# Reshaping a minibinder against a type I restriction enzyme domain

The binder covers a mixed surface on its target, a bacterial type I restriction enzyme R protein N-terminal domain-containing protein. Aromatic and charged side chains line a helix and neighbouring loops, with a strand alongside. The binder has 64 residues in three helices.

Target: MEIQKLNTDIPFDIIAQDKSGTTILLVEVKARHLAGKQHKDWFIEKVKSYLQAANTEIPFAMLVDFEDIQIFRCDGTDLSEPVSYIKTAPVLSHYETRYGEIRIFHHYLEGLVEAWLSDLAYHWKSQTPPASQQLAEVGLLQQIEDGTTYSGIALSGETVY

Starting binder: MIKKILEIFKKIYRRFSNENFLKYLKKNYPDESPETIKEYYKEYKKHFIDLLKLLFEIAIKKEK

In silico complex, binder last:
């Protein structure tokens, strides 16, 4: 019963752990069309600040919006440019065929991302989930497989939006 | 498996509270009319149901 390791609030929408229970991915989901460097720079600073404050090392970070999935490799507490850019629609339309046709609010977009990450982890829907090769090329797929995903949100902080 | 499903429902239920959704709308759709906000609440409730179905399917298929 090691629930207390999982009950530590992590101020990101989703986290992924490998099969050993080690956190390997921090995910932020934004239900909007991100453009420009400003949103990427904000996310990079959020991850750096968290890794420094928690005195921890997590190898990957991911920023998802309606158009792009950006994957960052973290080296210690440092990260700069995404190591992979993946289009969101081809990925999430696998789990929601109305993607691009319906209005999607934050909580449902977060759920679709969790569905995708869970499929990567234990293949609940697909033998080869969307973007598996791109995640393998950067080393993320191998760490997600046989792992778990769950919400990392600090509810008292009201950062869910 | 059943315990994890209940934790998922608990977290979803807290996130889908009307107060949290109202804060979300004010931040992301600050100028929308009351009629549009009412339509957004209808879509939000549908998303809650769709998300529950999705997470339930995931939980069932995770069981080996």
């Amino acid at each position: 019963m090691e629930i207390q390791k999982l009950n530590t609030d992590i101020p990101f929408d989703i986290i992924a752990q490998d099969k050993s229970g080690t956190t390997i991915l921090l995910v932020e989901v934004k239900a909007r069309h991100l453009a420009g460097k400003q949103h990427k720079d904000w996310f990079i600073e959020k991850v750096k600040s968290y890794l420094q404050a928690a005195n921890t090392e997590i190898p990957f970070a991911m920023l998802v919006d309606f158009e792009d999935i950006q994957i960052f490799r973290c080296d210690g507490t440092d990260l700069s440019e995404p190591v992979s850019y993946i289009k969101t629609a081809p990925v999430l339309s696998h789990y929601e065929t109305r993607y691009g046709e319906i209005r999607i609010f934050h909580h449902y977009l977060e759920g679709l991302v969790e569905a995708w990450l869970s499929d990567l982890a234990y293949h609940w829907k697909s033998q080869t989930p969307p973007a598996s090769q791109q995640l393998a090329e950067v080393g993320l797929l191998q760490q997600i497989e046989d792992g778990t995903t769950y919400s990392g949100i600090a509810l008292s902080g009201e950062t869910v939006y | 498996m059943i315990k994890k499903i209940l934790e998922i429902f608990k977290k979803i239920y807290r996130r889908f509270s009307n107060e949290n959704f109202l804060k979300y709308l004010k931040k992301n759709y600050p100028d929308e009319s009351p009629e549009t906000i009412k339509e957004y609440y209808k879509e939000y409730k549908k998303h809650f149901i769709d998300l529950l179905k999705l997470l339930f399917e995931i939980a069932i298929k995770k069981e080996k």

All structures and outcomes here are computed predictions of the interface, not laboratory measurements. Each step alters the reference, meaning the best design so far. Replacements are always in the binder, and the residues they contact belong to the target.

## Step 1

Q: D50 pairs with target R98 and rests on Y108 near E96, while K62 lies against target Y122. What do D50→P and K62→V do?

A: The variant scores below the reference, with no reliable bound arrangement. Proline removes the charge and probably disrupts helix 3, though valine may contribute.

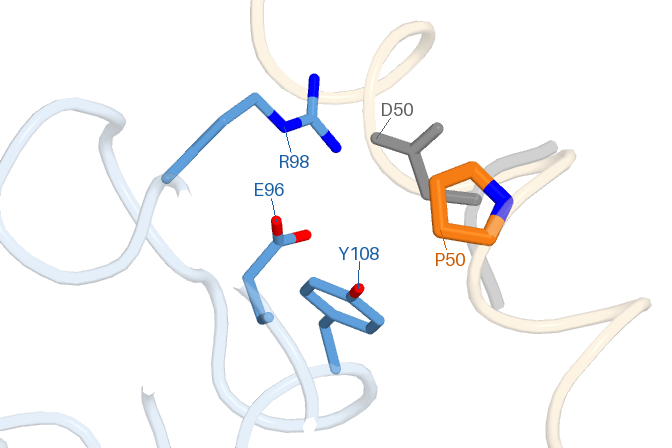
D50→P near target E96, R98 and Y108, with the old side chain gray, the new one orange and target residues blue. Each close-up shows one of several predicted models, with close polar atoms joined by dashes; the discussion ignores those that don't recur across predictions.

## Step 2

Q: R15 contacts target H107, E110 and S151, and F21 leans on target F105. How do R15→I and F21→I fare?

A: They are predicted to be advantageous and enter the reference. The binder shifts: I15 meets target H107 and I153, I21 has no lasting partner, and binder L25 reaches target F105. Nonpolar packing may compensate for arginine's lost polar bonds.

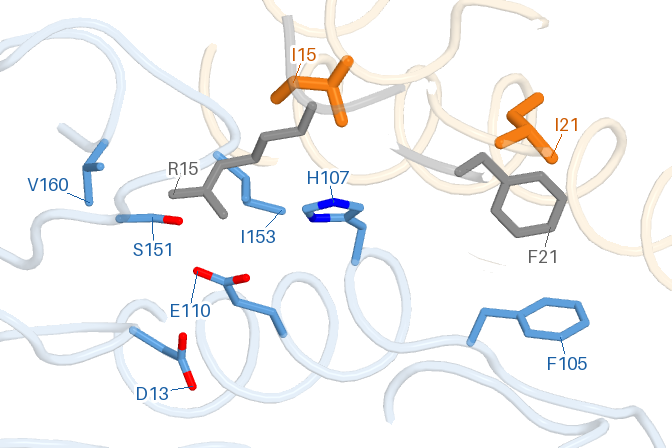
R15→I and F21→I with target F105, H107, E110, S151 and I153.

## Step 3

Q: K4 has no regular partner, I15 touches target H107 and I153, and L25 touches target F105. What follows from K4→Y, I15→N and L25→E?

A: Predicted affinity falls sharply, and the binder cannot be placed with confidence. Making two packing residues polar is a plausible cause.

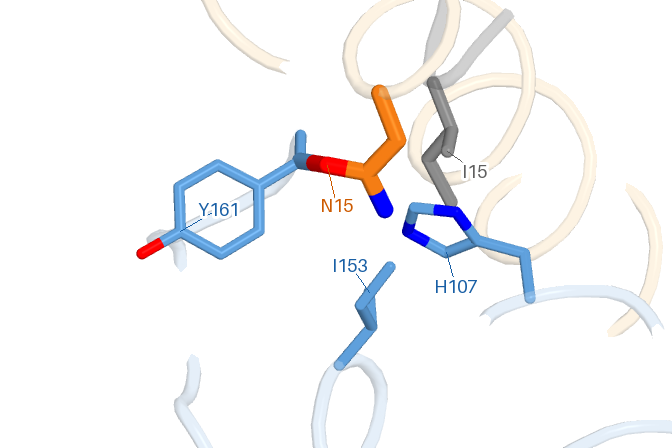
I15→N near target H107, I153 and Y161.

## Step 4

Q: Y29 touches target F105, H47 bonds to target R103's backbone amid I104, F105 and Y108, and I58 meets target A115 and W124. What about Y29→F, H47→K and I58→L?

A: This design is far inferior by the score, and its position changes. F29 and L58 keep their partners, but K47 loses the backbone bond and approaches target R98. Repulsion between those positive charges may be responsible.

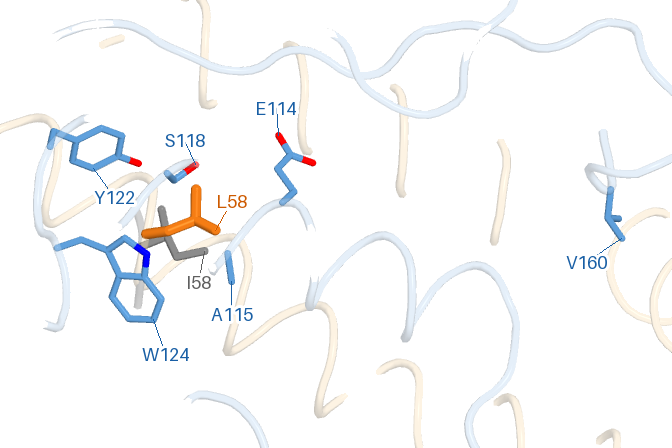
I58→L with target A115, Y122 and W124.

## Step 5

Q: F16 makes no persistent contact, L51 rests on target Y108, and L54 nestles among target G111, L112, A115 and W124. How do F16→L, L51→D and L54→I compare?

A: They are expected to reduce affinity. In a shifted complex, D51 hydrogen-bonds to target H107, but I54 reaches only Y108 and binder H47 loses packing. The abandoned nonpolar contacts may outweigh the new bond.

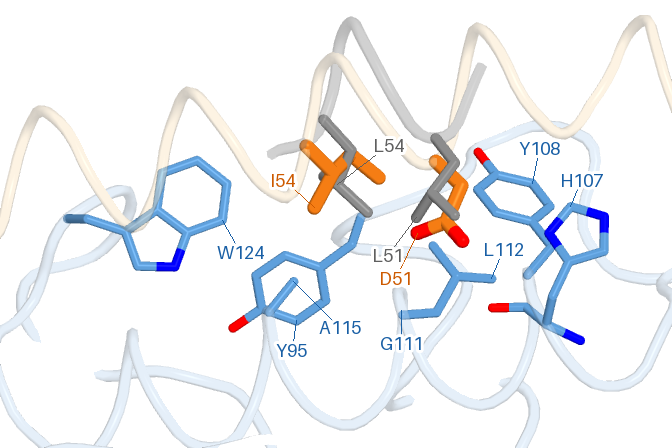
L54→I and L51→D with target H107, Y108, L112, A115 and W124.

## Step 6

Q: I58 and K61 both touch target W124, and I58 also meets A115. What comes of I58→V and K61→L?

A: The pair scores below the reference. Those contacts survive, and V58 adds a backbone bond to target Y122, so the contacts do not explain the decline.

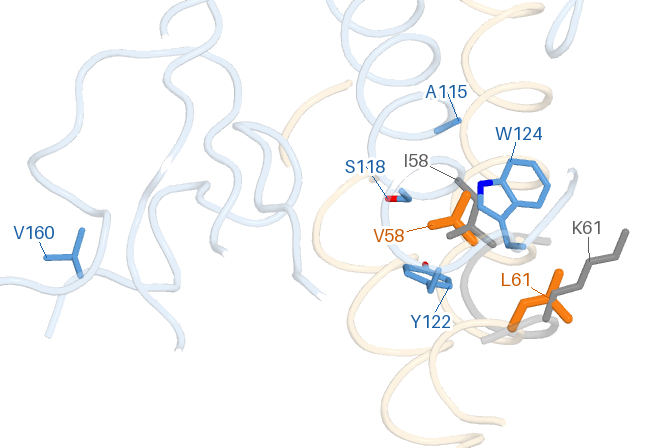
I58→V and K61→L with target A115, Y122 and W124.

## Step 7

Q: E7 and F16 lack steady partners, while Y29 lies on target F105. What happens with E7→Y, F16→W and Y29→Q?

A: The combination is predicted to be damaging. As the binder moves, Y7 engages target E114, Y150 and S151, but Q29 and binder H47 both leave target F105. Uncovering that ring may cost more than helix 1 gains.

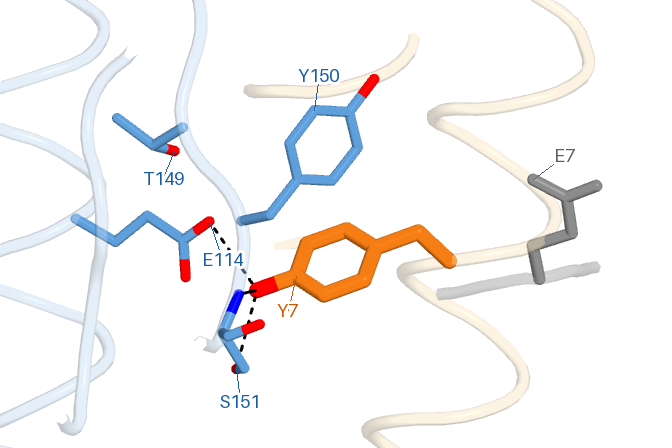
E7→Y near target E114, Y150 and S151, with the old binder laid onto the new pose.

## Step 8

Q: I15 meets target H107 and I153, H47 holds the target's R103–Y108 stretch, and I58 touches target A115 and W124. What do I15→L, H47→Q and I58→M bring?

A: The result is superior by the score and becomes the reference. Q47 bonds to the backbone of both target R103 and F105, M58 adds target E114 and a backbone bond to Y122, and L15 has no stable contact. Glutamine's amide, which both donates and accepts hydrogen bonds, plausibly suits exposed backbone, though its share is not isolated.

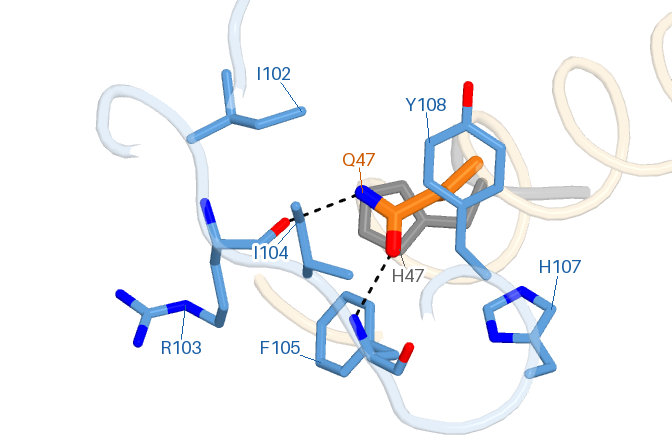
H47→Q with target R103, F105, H107 and Y108.

## Step 9

Q: Y24 engages target F105, H106 and Y161, Y40 engages target R103 and F105, and L55 grazes target E114. Where do Y24→F, Y40→S and L55→Y lead?

A: Expected affinity drops, and the binder repositions. Y55 bonds to target E114, but F24 disengages and S40 keeps only a hydrogen bond to target R103. Lost aromatic packing around target F105 is a likely cost.

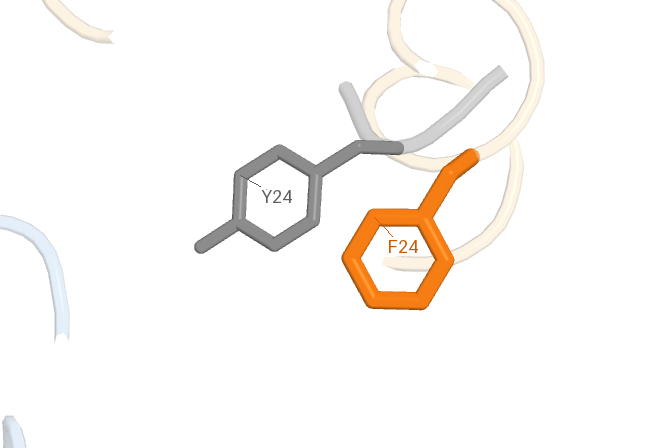
Y24→F, with the old binder laid onto the new pose and no target residue close enough to draw.

## Step 10

Q: E7 has no consistent partner, L25 covers target F105, and F48 contacts target H107. What is the effect of E7→Y, L25→Q and F48→R?

A: The design scores below the reference. Y7 finds target Y150 and S151 in an altered pose, but Q25 only brushes F105, R48 stops packing on H107, and binder Y24 leaves F105 and H106. Thinner coverage there may explain it.

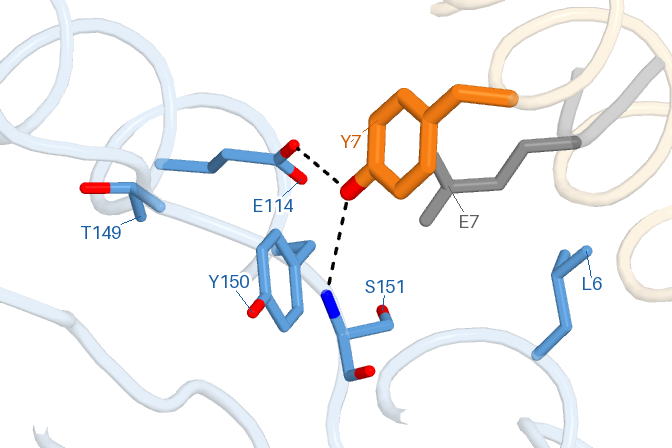
E7→Y with target E114, Y150 and S151.

## Step 11

Q: Y44 contacts target F105 and H107, L51 touches target H107 and Y108, and E57 lies on target W124. How do Y44→I, L51→E and E57→R do?

A: They are expected to enhance affinity and are carried forward. I44 spans target F105 and Y161, E51 bonds to H107 while touching Y108 and G111, and R57 stays on W124. Binder K3 and K4 gain target Y150 and T149, although binder Y24 releases F105 and H106. The benefit may be spread across these contacts, since D51 also bonded to target H107 in an inferior design.

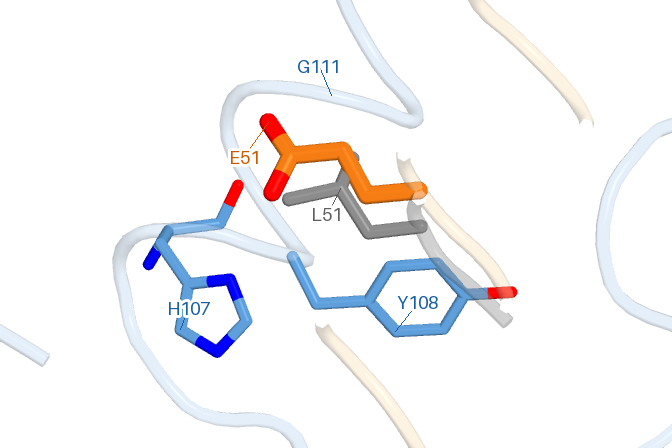
L51→E with target H107, Y108 and G111.

## Step 12

Q: Y40 engages target R103 and F105, E43 forms a salt bridge with R103, and K61 touches target Y122 and W124. What about Y40→S, E43→R and K61→E?

A: The trio is inferior by the score. S40 and R43 hardly reach the target, E61 retains only W124, and binder R14 loses loop contacts. Target R103 probably prefers an acidic neighbour to another arginine.

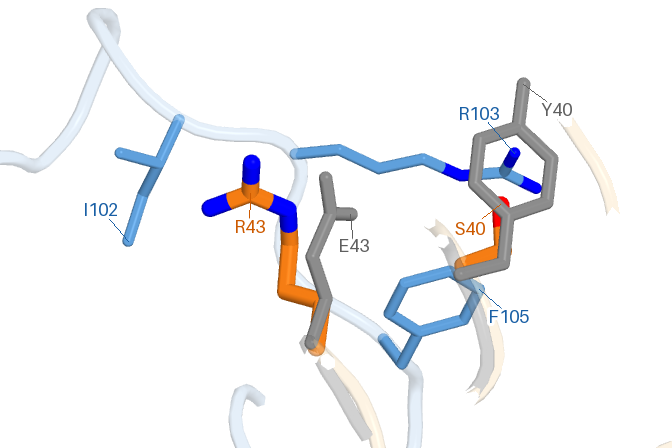
Y40→S and E43→R with target I102, R103 and F105.

## Step 13

Q: E7 now lies on target Y150 and S151 near E114, while K62 contacts target Y122 and G147's backbone. What do E7→T and K62→P change?

A: They are predicted to be damaging. Both new residues only skim the surface, and binder K11 loses its salt bridge to target E110. The shorter side chains may lack the necessary reach.

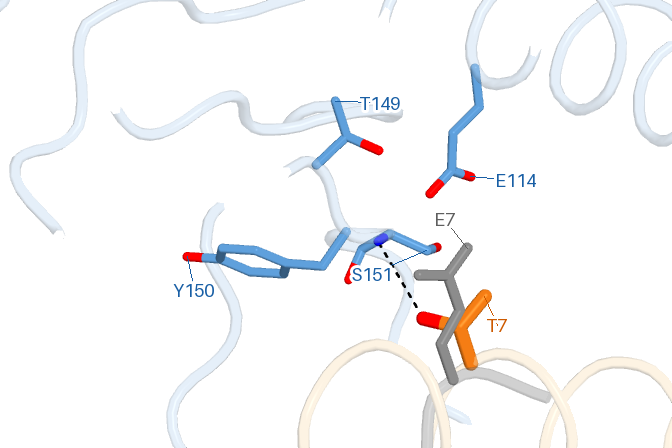
E7→T with target E114, Y150 and S151.

## Step 14

Q: K4 bonds to target E114 and T149, F48 grazes target H107, and K62 meets target Y122 and G147. How do K4→S, F48→H and K62→G fare?

A: This variant scores below the reference. H48 gains target Y161, but S4 detaches and G62 scarcely touches Y122. Removing the lysines likely loosens both ends of the interface.

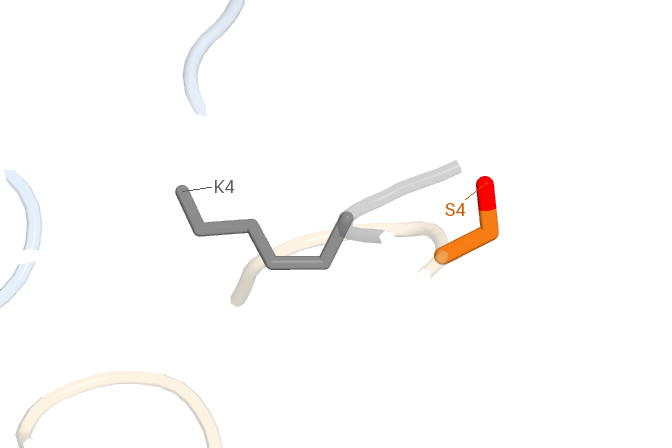
K4→S, with the old binder laid onto the new pose and no target residue near enough to draw.

## Step 15

Q: K10 rests on target I153 and L155, R14 bonds to the target backbone from A154 to G157, and L25 brushes target F105. What follows from K10→F, R14→M and L25→Q?

A: Affinity is expected to fall substantially. F10 keeps target L155, while M14 and Q25 hold no steady contact. Methionine cannot reproduce arginine's hydrogen bonds, making that replacement the leading suspect.

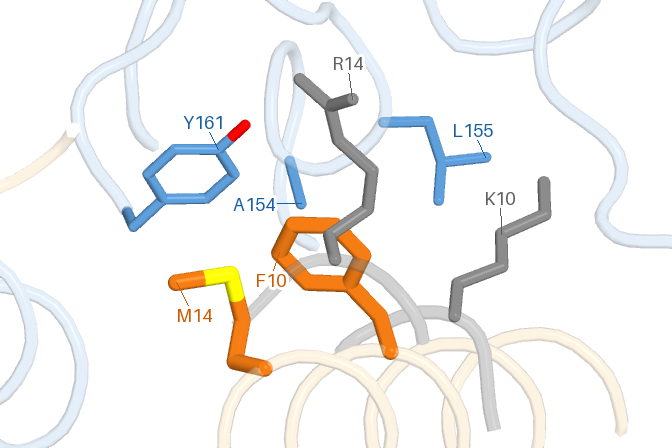
R14→M and K10→F with target A154, L155 and Y161.

## Step 16

Q: E7 packs against target Y150 and bonds to S151's backbone, while Y40 engages target R103 and F105. What results from E7→Y and Y40→E?

A: The pair scores far below the reference. E40 forms a salt bridge with target R103 and still touches F105, but Y7 keeps only packing on S151, and other helix 1 contacts disappear. Tyrosine may unsettle that helix here, though the contacts only partly explain so large a drop.

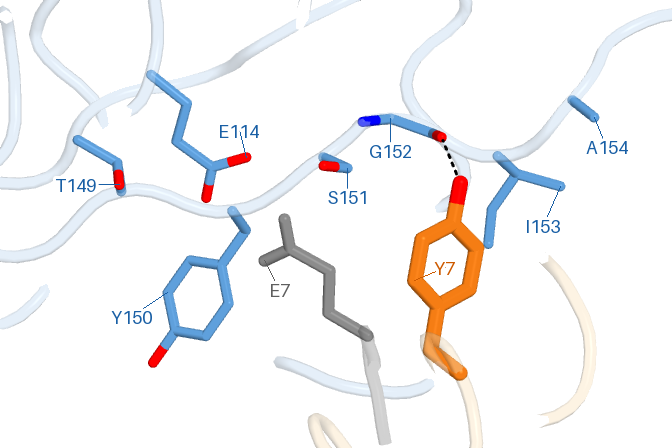
E7→Y with target E114, Y150, S151 and I153.

## What the target wants

The best design comes from step 11 and scores far above the start, with a confidently predicted interface. It carries R15→L, F21→I, Y44→I, H47→Q, L51→E, E57→R and I58→M.

Final binder: MIKKILEIFKKIYRLFSNENILKYLKKNYPDESPETIKEYYKEIKKQFIDELKLLFRMAIKKEK

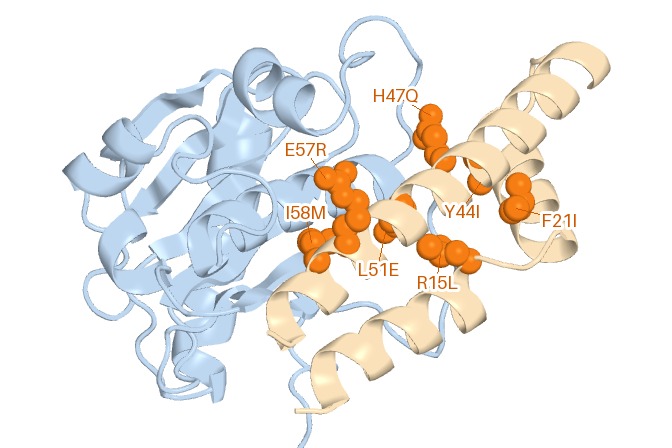
The final complex, with the target pale blue, the binder pale orange and side chains differing from the start as orange spheres.

Because replacements come in groups, individual preferences remain inferences. On helix 1, the predictions favor long charged residues: K4 for target E114 and T149, E7 for Y150 and S151, K11 for E110, and R14 for the A154–G157 backbone.

In the centre, they favor nonpolar or aromatic binder residues, with L15, I21, Y24 and I44 around target Y161, and Y29, Y40 and I44 on target F105. Binder Q47 supplies an amide for the target backbone, while binder E43, D50 and E51 offer carboxylates to target R103, R98 and H107. Further along helix 3, the long side chains of L54, R57, M58, K61 and K62 cover target W124 and Y122.

The predictions argue against proline within helix 3, positive charges beside target R98 or R103, polar replacements for binder L25, and shortening binder residues 4, 7, 40 or 62. They also discourage losing R14's backbone bonds or accepting one new contact at the expense of established packing.